# A nanobody against small nuclear ribonucleoprotein E

The surface this nanobody covers on small nuclear ribonucleoprotein E spans part of a helix, a largely hydrophobic stretch of strands and an acidic edge. All structures and binding changes here are computational predictions, not observations.

Target sequence: MLQSVLLLCFSLSAVLQNLIFRYLQNRSRIQVWLYEQVNMRIEGCIIGFDEYMNLVLDDAEEIHSKTKSRKQLGRIMLKGDNITLLQSVSN

Starting nanobody: EVQLVESGGGLVQAGGSLRLSCAASGFTIGSASTYWYRQAPGKEREWVAAITRGGKTFYADSVKGRFTISRDNSKNTVYLQMNSLKPEDTAVYYCNVLRPLGPNDIPDYWGQGTQVTVSS

This is the structural model for those sequences.
Amino acid sequence: MLQSVLLLCFSLSAVLQNLIFRYLQNRSRIQVWLYEQVNMRIEGCIIGFDEYMNLVLDDAEEIHSKTKSRKQLGRIMLKGDNITLLQSVSN
Amino acid sequence: EVQLVESGGGLVQAGGSLRLSCAASGFTIGSASTYWYRQAPGKEREWVAAITRGGKTFYADSVKGRFTISRDNSKNTVYLQMNSLKPEDTAVYYCNVLRPLGPNDIPDYWGQGTQVTVSS
């Protein structure tokens, strides 16, 4: 079952950073929605972050929404400027 | 060669204090974010604290208000000041650094750990 924790749309600041901290602490696998990317998202475990919302994801996968295909990406860094939504994939 | 060496662990009474050090060699510690983790016997490793390249600090709820992470760039070292220690803080403490060398090249480095034991 997917547990959703919706991002507050008005801030990239302390509220967003606390949410990322919770995901890091819980070792939660998350889905990340990117700006201008409506047909795919990135899934992975957060292992690092900074004050600019740049994230390091481990065991990351690219997920295409229509085909449901998954492409292994390994460990990647996502630029915070490209992130629109974070969603937990549940425990 | 990149190395992280933790030190400062030991045996301490409940309510006491310890300061852990994570000394880096082979890179500049201020160029990366540093994380403290701990692992108690029979438990999963858990995150404790972080300090970013910009110096912003974050703490797990279980240690907030008692632990302080800091960095001294002149000594290439990150510290974890642990106050008001409790028996449940007993664990091996590890420092961890992520070095983003490129968008797909982000090696992580771990020290061998330092034991902290808090007696009642």

Numbering runs sequentially along each chain rather than by an antibody scheme. Each mutant is built on the baseline, the best design so far, and all mutations are in the binder.

## Around target Phe49 and Glu51

K56Y changes a CDR2 lysine that only grazes target Gln17 and Glu51. On a quick pass, it seems neutral for predicted binding. The tyrosine rests against Glu51, and binder Ala50 meets target Phe49, but these contacts apparently add little. The baseline stays.

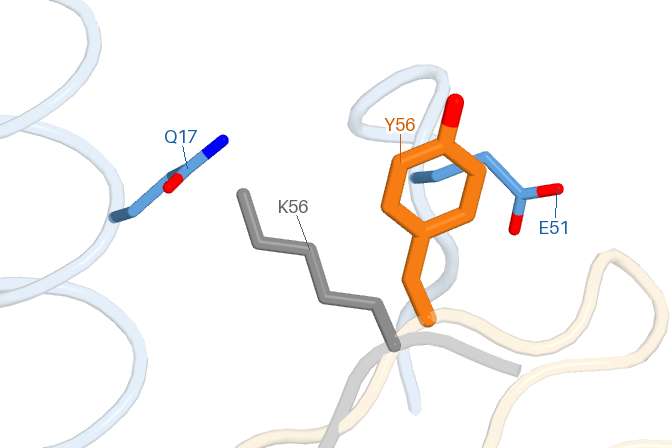
K56Y near target Gln17 and Glu51, with the old side chain gray, the new one orange and target residues blue. Dashes in these pictures mark polar contacts in a single prediction; a bond that most other predictions lack is treated as absent in the text.

Y35W/F58V changes two aromatics. Tyr35 in CDR1 lies on target Gly48 and Phe49, hydrogen bonding to the latter's backbone, while Phe58 in CDR2 contacts target Gln17 and Phe49. The mutant's predicted binding falls far below the baseline's, with no reliable pose. Tryptophan is bulkier and lacks the hydroxyl, and valine has less reach, so either could spoil the fit around Phe49.

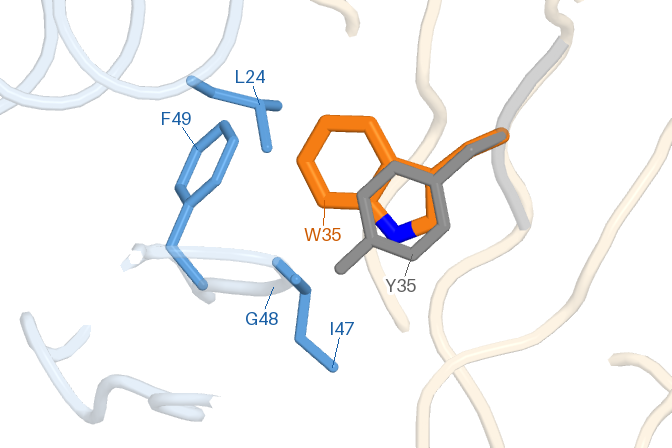
Y35W, overlaid on the earlier pose, beside target Leu24, Ile47, Gly48 and Phe49.

## CDR3 on the strands

L98M/I106A alters two aliphatic residues. Leu98 sits on target Ile47 and Val56. Ile106 touches target Val56, Arg75, Ile76 and Met77, and its backbone hydrogen bonds to Arg75. The predicted effect on binding is strongly unfavorable, and the placement becomes uncertain. Alanine probably leaves a gap and flexible methionine may fit less snugly, but their effects cannot be separated.

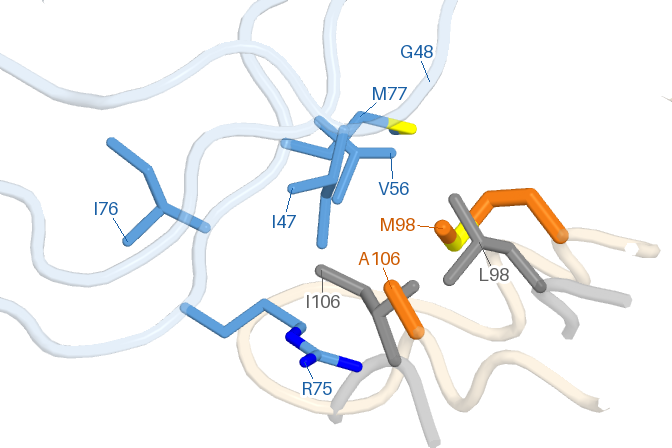
L98M/I106A with target Ile47, Val56, Arg75, Ile76 and Met77.

L98G/I106N replaces the same pair on that hydrophobic patch. On this prediction, it would make binding much weaker, and no dependable complex emerges. Removing one side chain and making the other polar plausibly leaves the patch poorly covered.

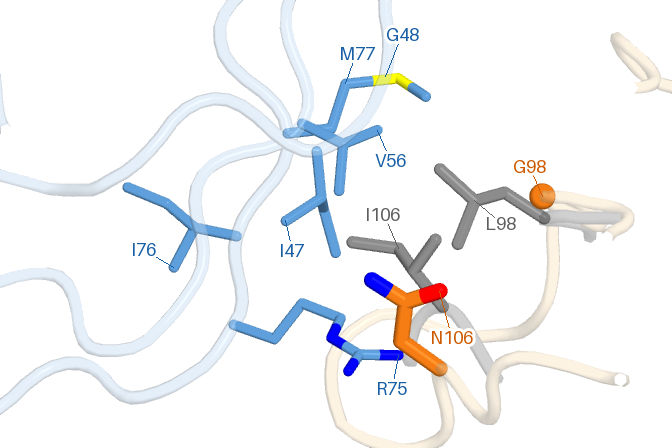
L98G/I106N, overlaid on the earlier pose, near target Ile47, Val56, Arg75, Ile76 and Met77.

## CDR1 and CDR3 contacts

Y35M changes only the tyrosine over target Gly48 and Phe49. Predicted affinity drops sharply relative to the baseline, and the model cannot place the binder with confidence. Methionine is hydrophobic but offers neither a flat ring nor a hydroxyl, suggesting that this site needs more than greasy bulk.

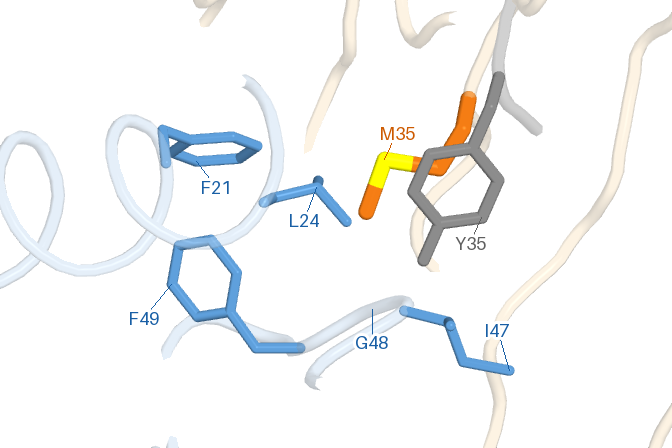
Y35M beside target Phe21, Leu24, Ile47, Gly48 and Phe49.

P103W/D108S changes a CDR3 proline whose backbone hydrogen bonds to that of target Met77, and an aspartate that forms a salt bridge with target Arg75. Computed against the baseline, the outcome is positive for binding. Trp103 keeps the backbone bond and adds packing on target Ile76, Ser108 only brushes Arg75, and binder Ala50 reaches target Phe49. The added hydrophobic contact may help, though this mutant cannot divide the credit. It becomes the baseline.

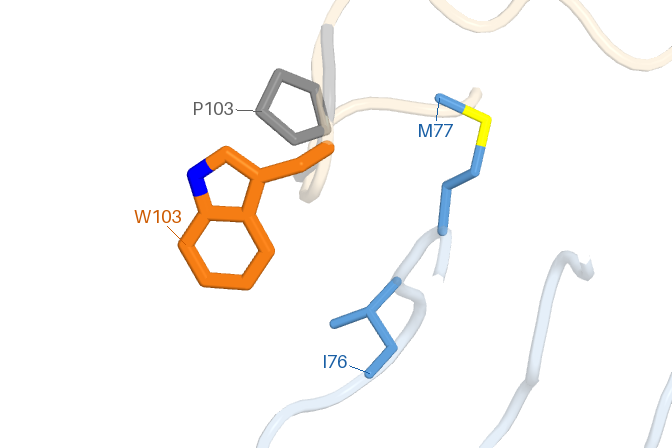
P103W next to target Ile76 and Met77.

Y35R/L98N replaces the tyrosine on target Gly48 and Phe49 and the leucine on target Ile47 and Val56. At first look, it seems to hurt predicted binding badly, leaving no trustworthy pose. Burying a charge and an amide against largely nonpolar surfaces is probably costly.

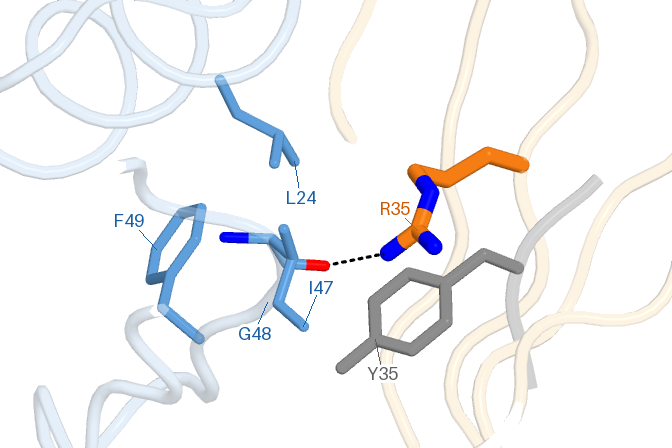
Y35R near target Leu24, Ile47, Gly48 and Phe49.

## The CDR2 loop

T52I/K56R changes Thr52, which contacts target Asp50 and hydrogen bonds to Glu51, and Lys56, which now leans on Glu51. The mutant's predicted binding parallels the baseline's. Ile52 loses the hydrogen bond but lies against target Phe49, Asp50 and Glu51. Arg56 hydrogen bonds to target Gln17, Asn18 and the Ala14 backbone, and binder Arg53 forms salt bridges with Asp50 and Glu51. Meanwhile, binder Tyr35 loses its packing on Phe49, and binder Trp47 loses its backbone bond to target Gln25. Gains and losses seem to cancel, and the baseline stays.

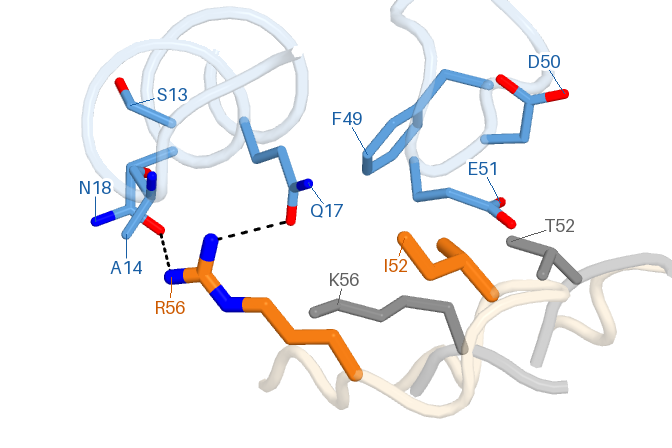
T52I/K56R with target Ala14, Gln17, Asn18, Phe49, Asp50 and Glu51.

T57P changes a residue with no persistent target contact. Its predicted effect on binding is favorable. Pro57 makes no steady contact either, although binder framework residue Trp47 now touches target Phe49. Proline restricts the backbone and might steady CDR2, but the contacts alone do not explain the gain. Pro57 joins the baseline.

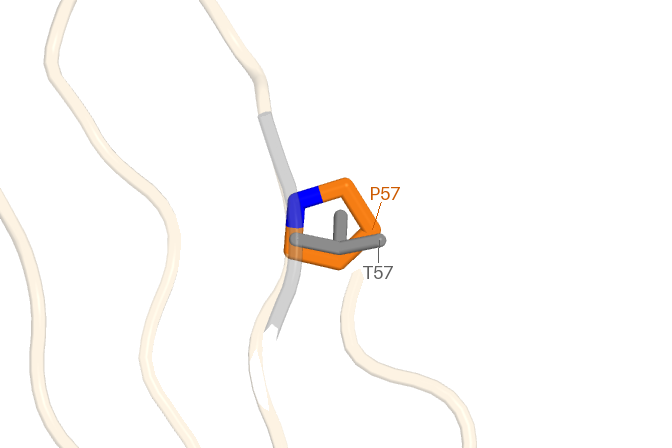
T57P, with no target residue close enough to be drawn.

## CDR3 near target Arg75 and Val56

S108D returns aspartate to the position where serine skims target Arg75. On this prediction, binding would be weaker. The salt bridge comes back, but binder Trp47 loses its contact with target Phe49 and its bond to Gln25, and binder Phe58 leaves target Glu51. The ion pair may pull the binder into a poorer overall fit. Ser108 stays.

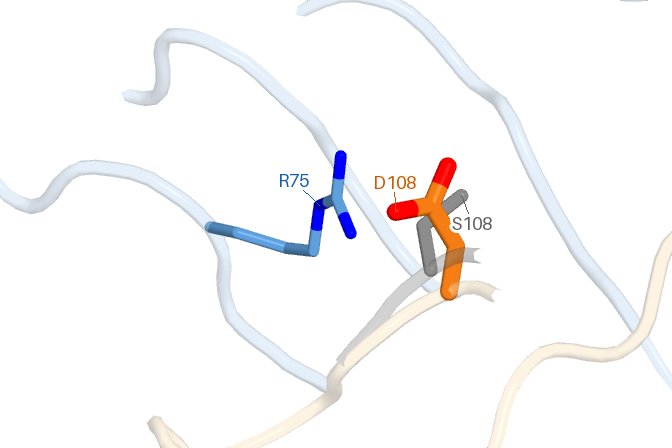
S108D beside target Arg75.

L98D changes only the leucine on target Ile47 and Val56. Predicted affinity decreases greatly relative to the baseline, with no well-defined pose. A carboxylate here would shed water without finding a charged partner. The earlier methionine, glycine and asparagine mutants also fit a preference for leucine, though each carried a second mutation.

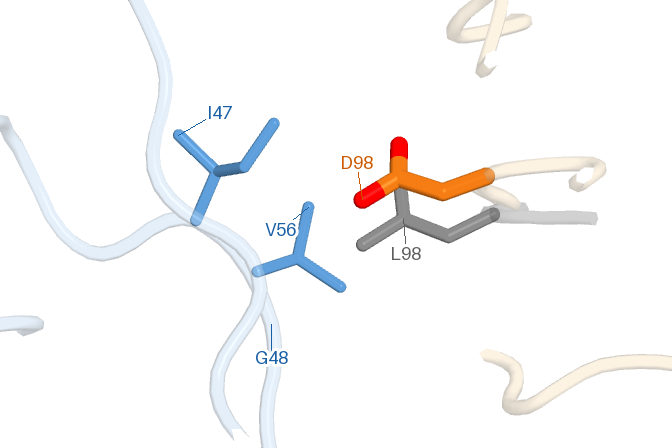
L98D, overlaid on the earlier pose, near target Ile47, Gly48 and Val56.

## The acidic edge and target Met77

G54A/F58M changes Gly54, now in marginal contact with target Glu51, and Phe58, now against target Phe21, Phe49 and Glu51. The computed outcome against the baseline is strongly negative for binding, and the pose is unresolved. Alanine may strain a turn that suits glycine, or methionine may be a poor substitute for a ring among aromatics.

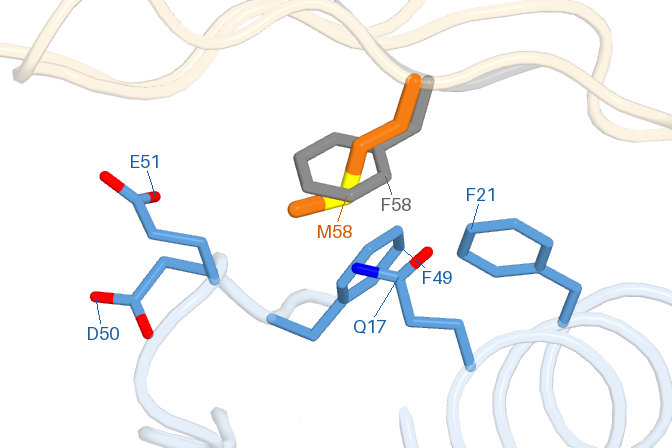
F58M with target Gln17, Phe21, Phe49, Asp50 and Glu51.

K56Y/P100I changes Lys56, resting on target Glu51, and CDR3 Pro100, now only just reaching target Met77. On a quick pass, it seems to help predicted binding. Tyr56 keeps the Glu51 contact and Ile100 settles against Met77, while binder Thr52 loses its packing on Glu51. K56Y alone was neutral, which points toward isoleucine's hydrophobic contact, but that comparison used an earlier baseline. Both mutations are carried forward.

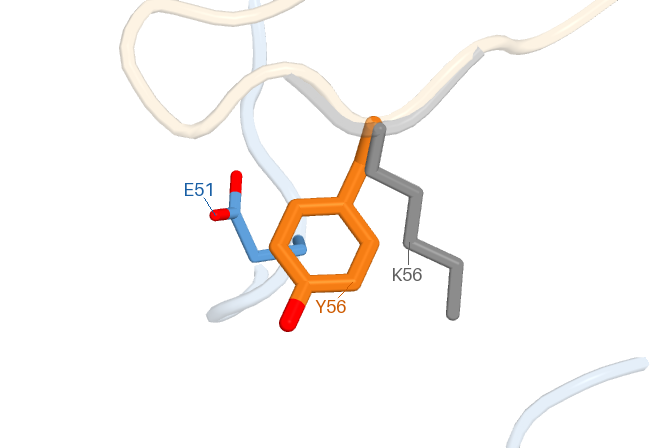
K56Y beside target Glu51.

T52Q lengthens the threonine that touches target Asp50 and hydrogen bonds to Glu51. The mutant's predicted binding underperforms the baseline's by a wide margin. Gln52 still touches Asp50 but bonds to the target Phe49 backbone instead of Glu51. Binder Ala50 loses Phe49, while binder Phe58 gains target Gln17. The isoleucine mutant lacked the Glu51 bond too and held level, so a compact, branched shape may matter more, although Arg56 could have compensated there.

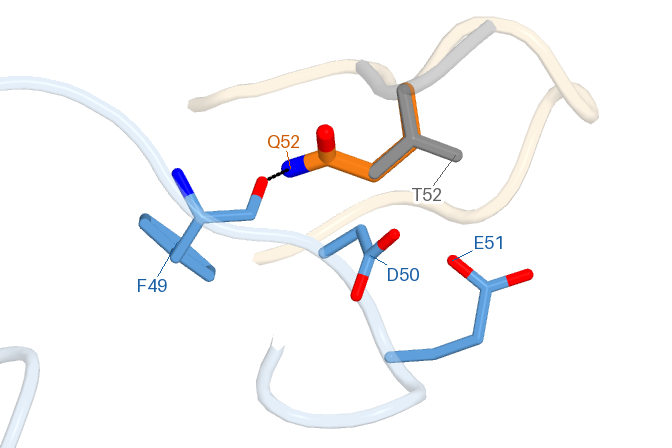
T52Q with target Phe49, Asp50 and Glu51.

I100Y/I106R replaces the isoleucine on target Met77 and the one spanning target Val56, Arg75, Ile76 and Met77. The predicted effect on binding is very unfavorable, with no credible pose. Arginine would bring positive charge onto a hydrophobic patch beside Arg75, and tyrosine may crowd Met77. Either could be responsible.

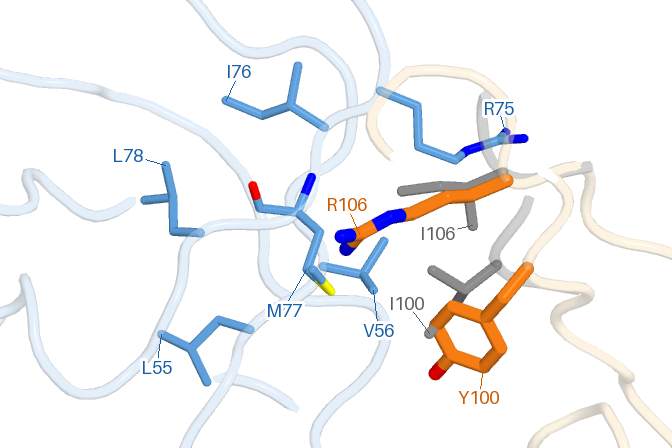
I100Y/I106R, overlaid on the earlier pose, near target Val56, Arg75, Ile76 and Met77.

## Beside the target helix

Y59I changes a CDR2 tyrosine that makes only glancing contact with target Phe21. On this prediction, binding would be about the same. Ile59 has no steady target contact, suggesting that the ring contributes little. The baseline stays.

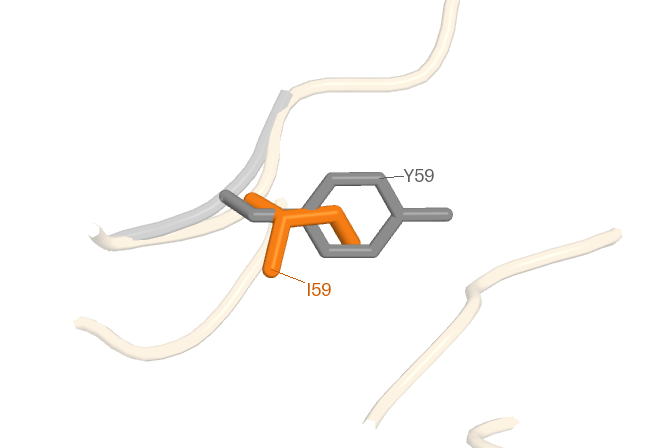
Y59I, with no target residue near enough to be drawn.

## What the target wants

The best design carries K56Y/T57P/P100I/P103W/D108S. Its predicted binding is far better than the starting nanobody's, and its modelled interface is moderately confident.

Final nanobody: EVQLVESGGGLVQAGGSLRLSCAASGFTIGSASTYWYRQAPGKEREWVAAITRGGYPFYADSVKGRFTISRDNSKNTVYLQMNSLKPEDTAVYYCNVLRILGWNDIPSYWGQGTQVTVSS

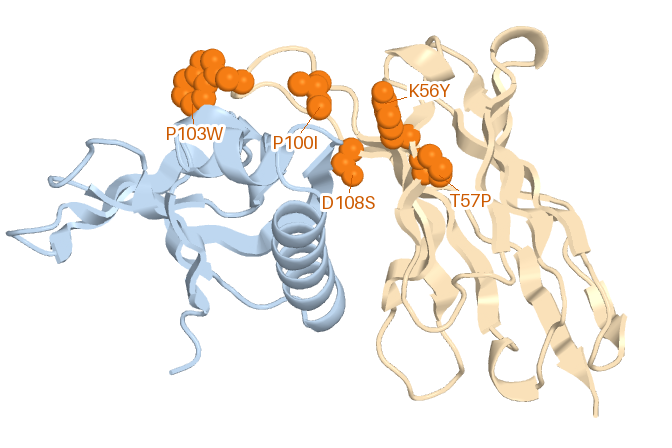
The final complex, with the target pale blue, the binder pale orange and the side chains that differ from the start as orange spheres.

The predictions favor aromatic cover around target Phe49 and Phe21. Binder Tyr35 supplies a ring and a hydrogen bond to the Phe49 backbone, supported by Trp47 and Phe58, although Phe58 is only ever changed alongside another residue.

On the strands, they favor hydrophobic CDR3 side chains: Leu98 on target Ile47 and Val56, Ile106 across target Val56 and Arg75 to Met77, Ile100 on Met77 and Trp103 on target Ile76. Leu98 has the most direct support, since the other three are never varied alone.

At the edges, the predictions prefer compact threonine at binder position 52, proline at 57 and serine at 108, while positions 56 and 59 appear tolerant. They argue against replacing Tyr35, shrinking the CDR3 hydrophobes or making them polar or charged, placing glutamine at 52, and restoring the salt bridge to target Arg75 at the apparent expense of contacts elsewhere.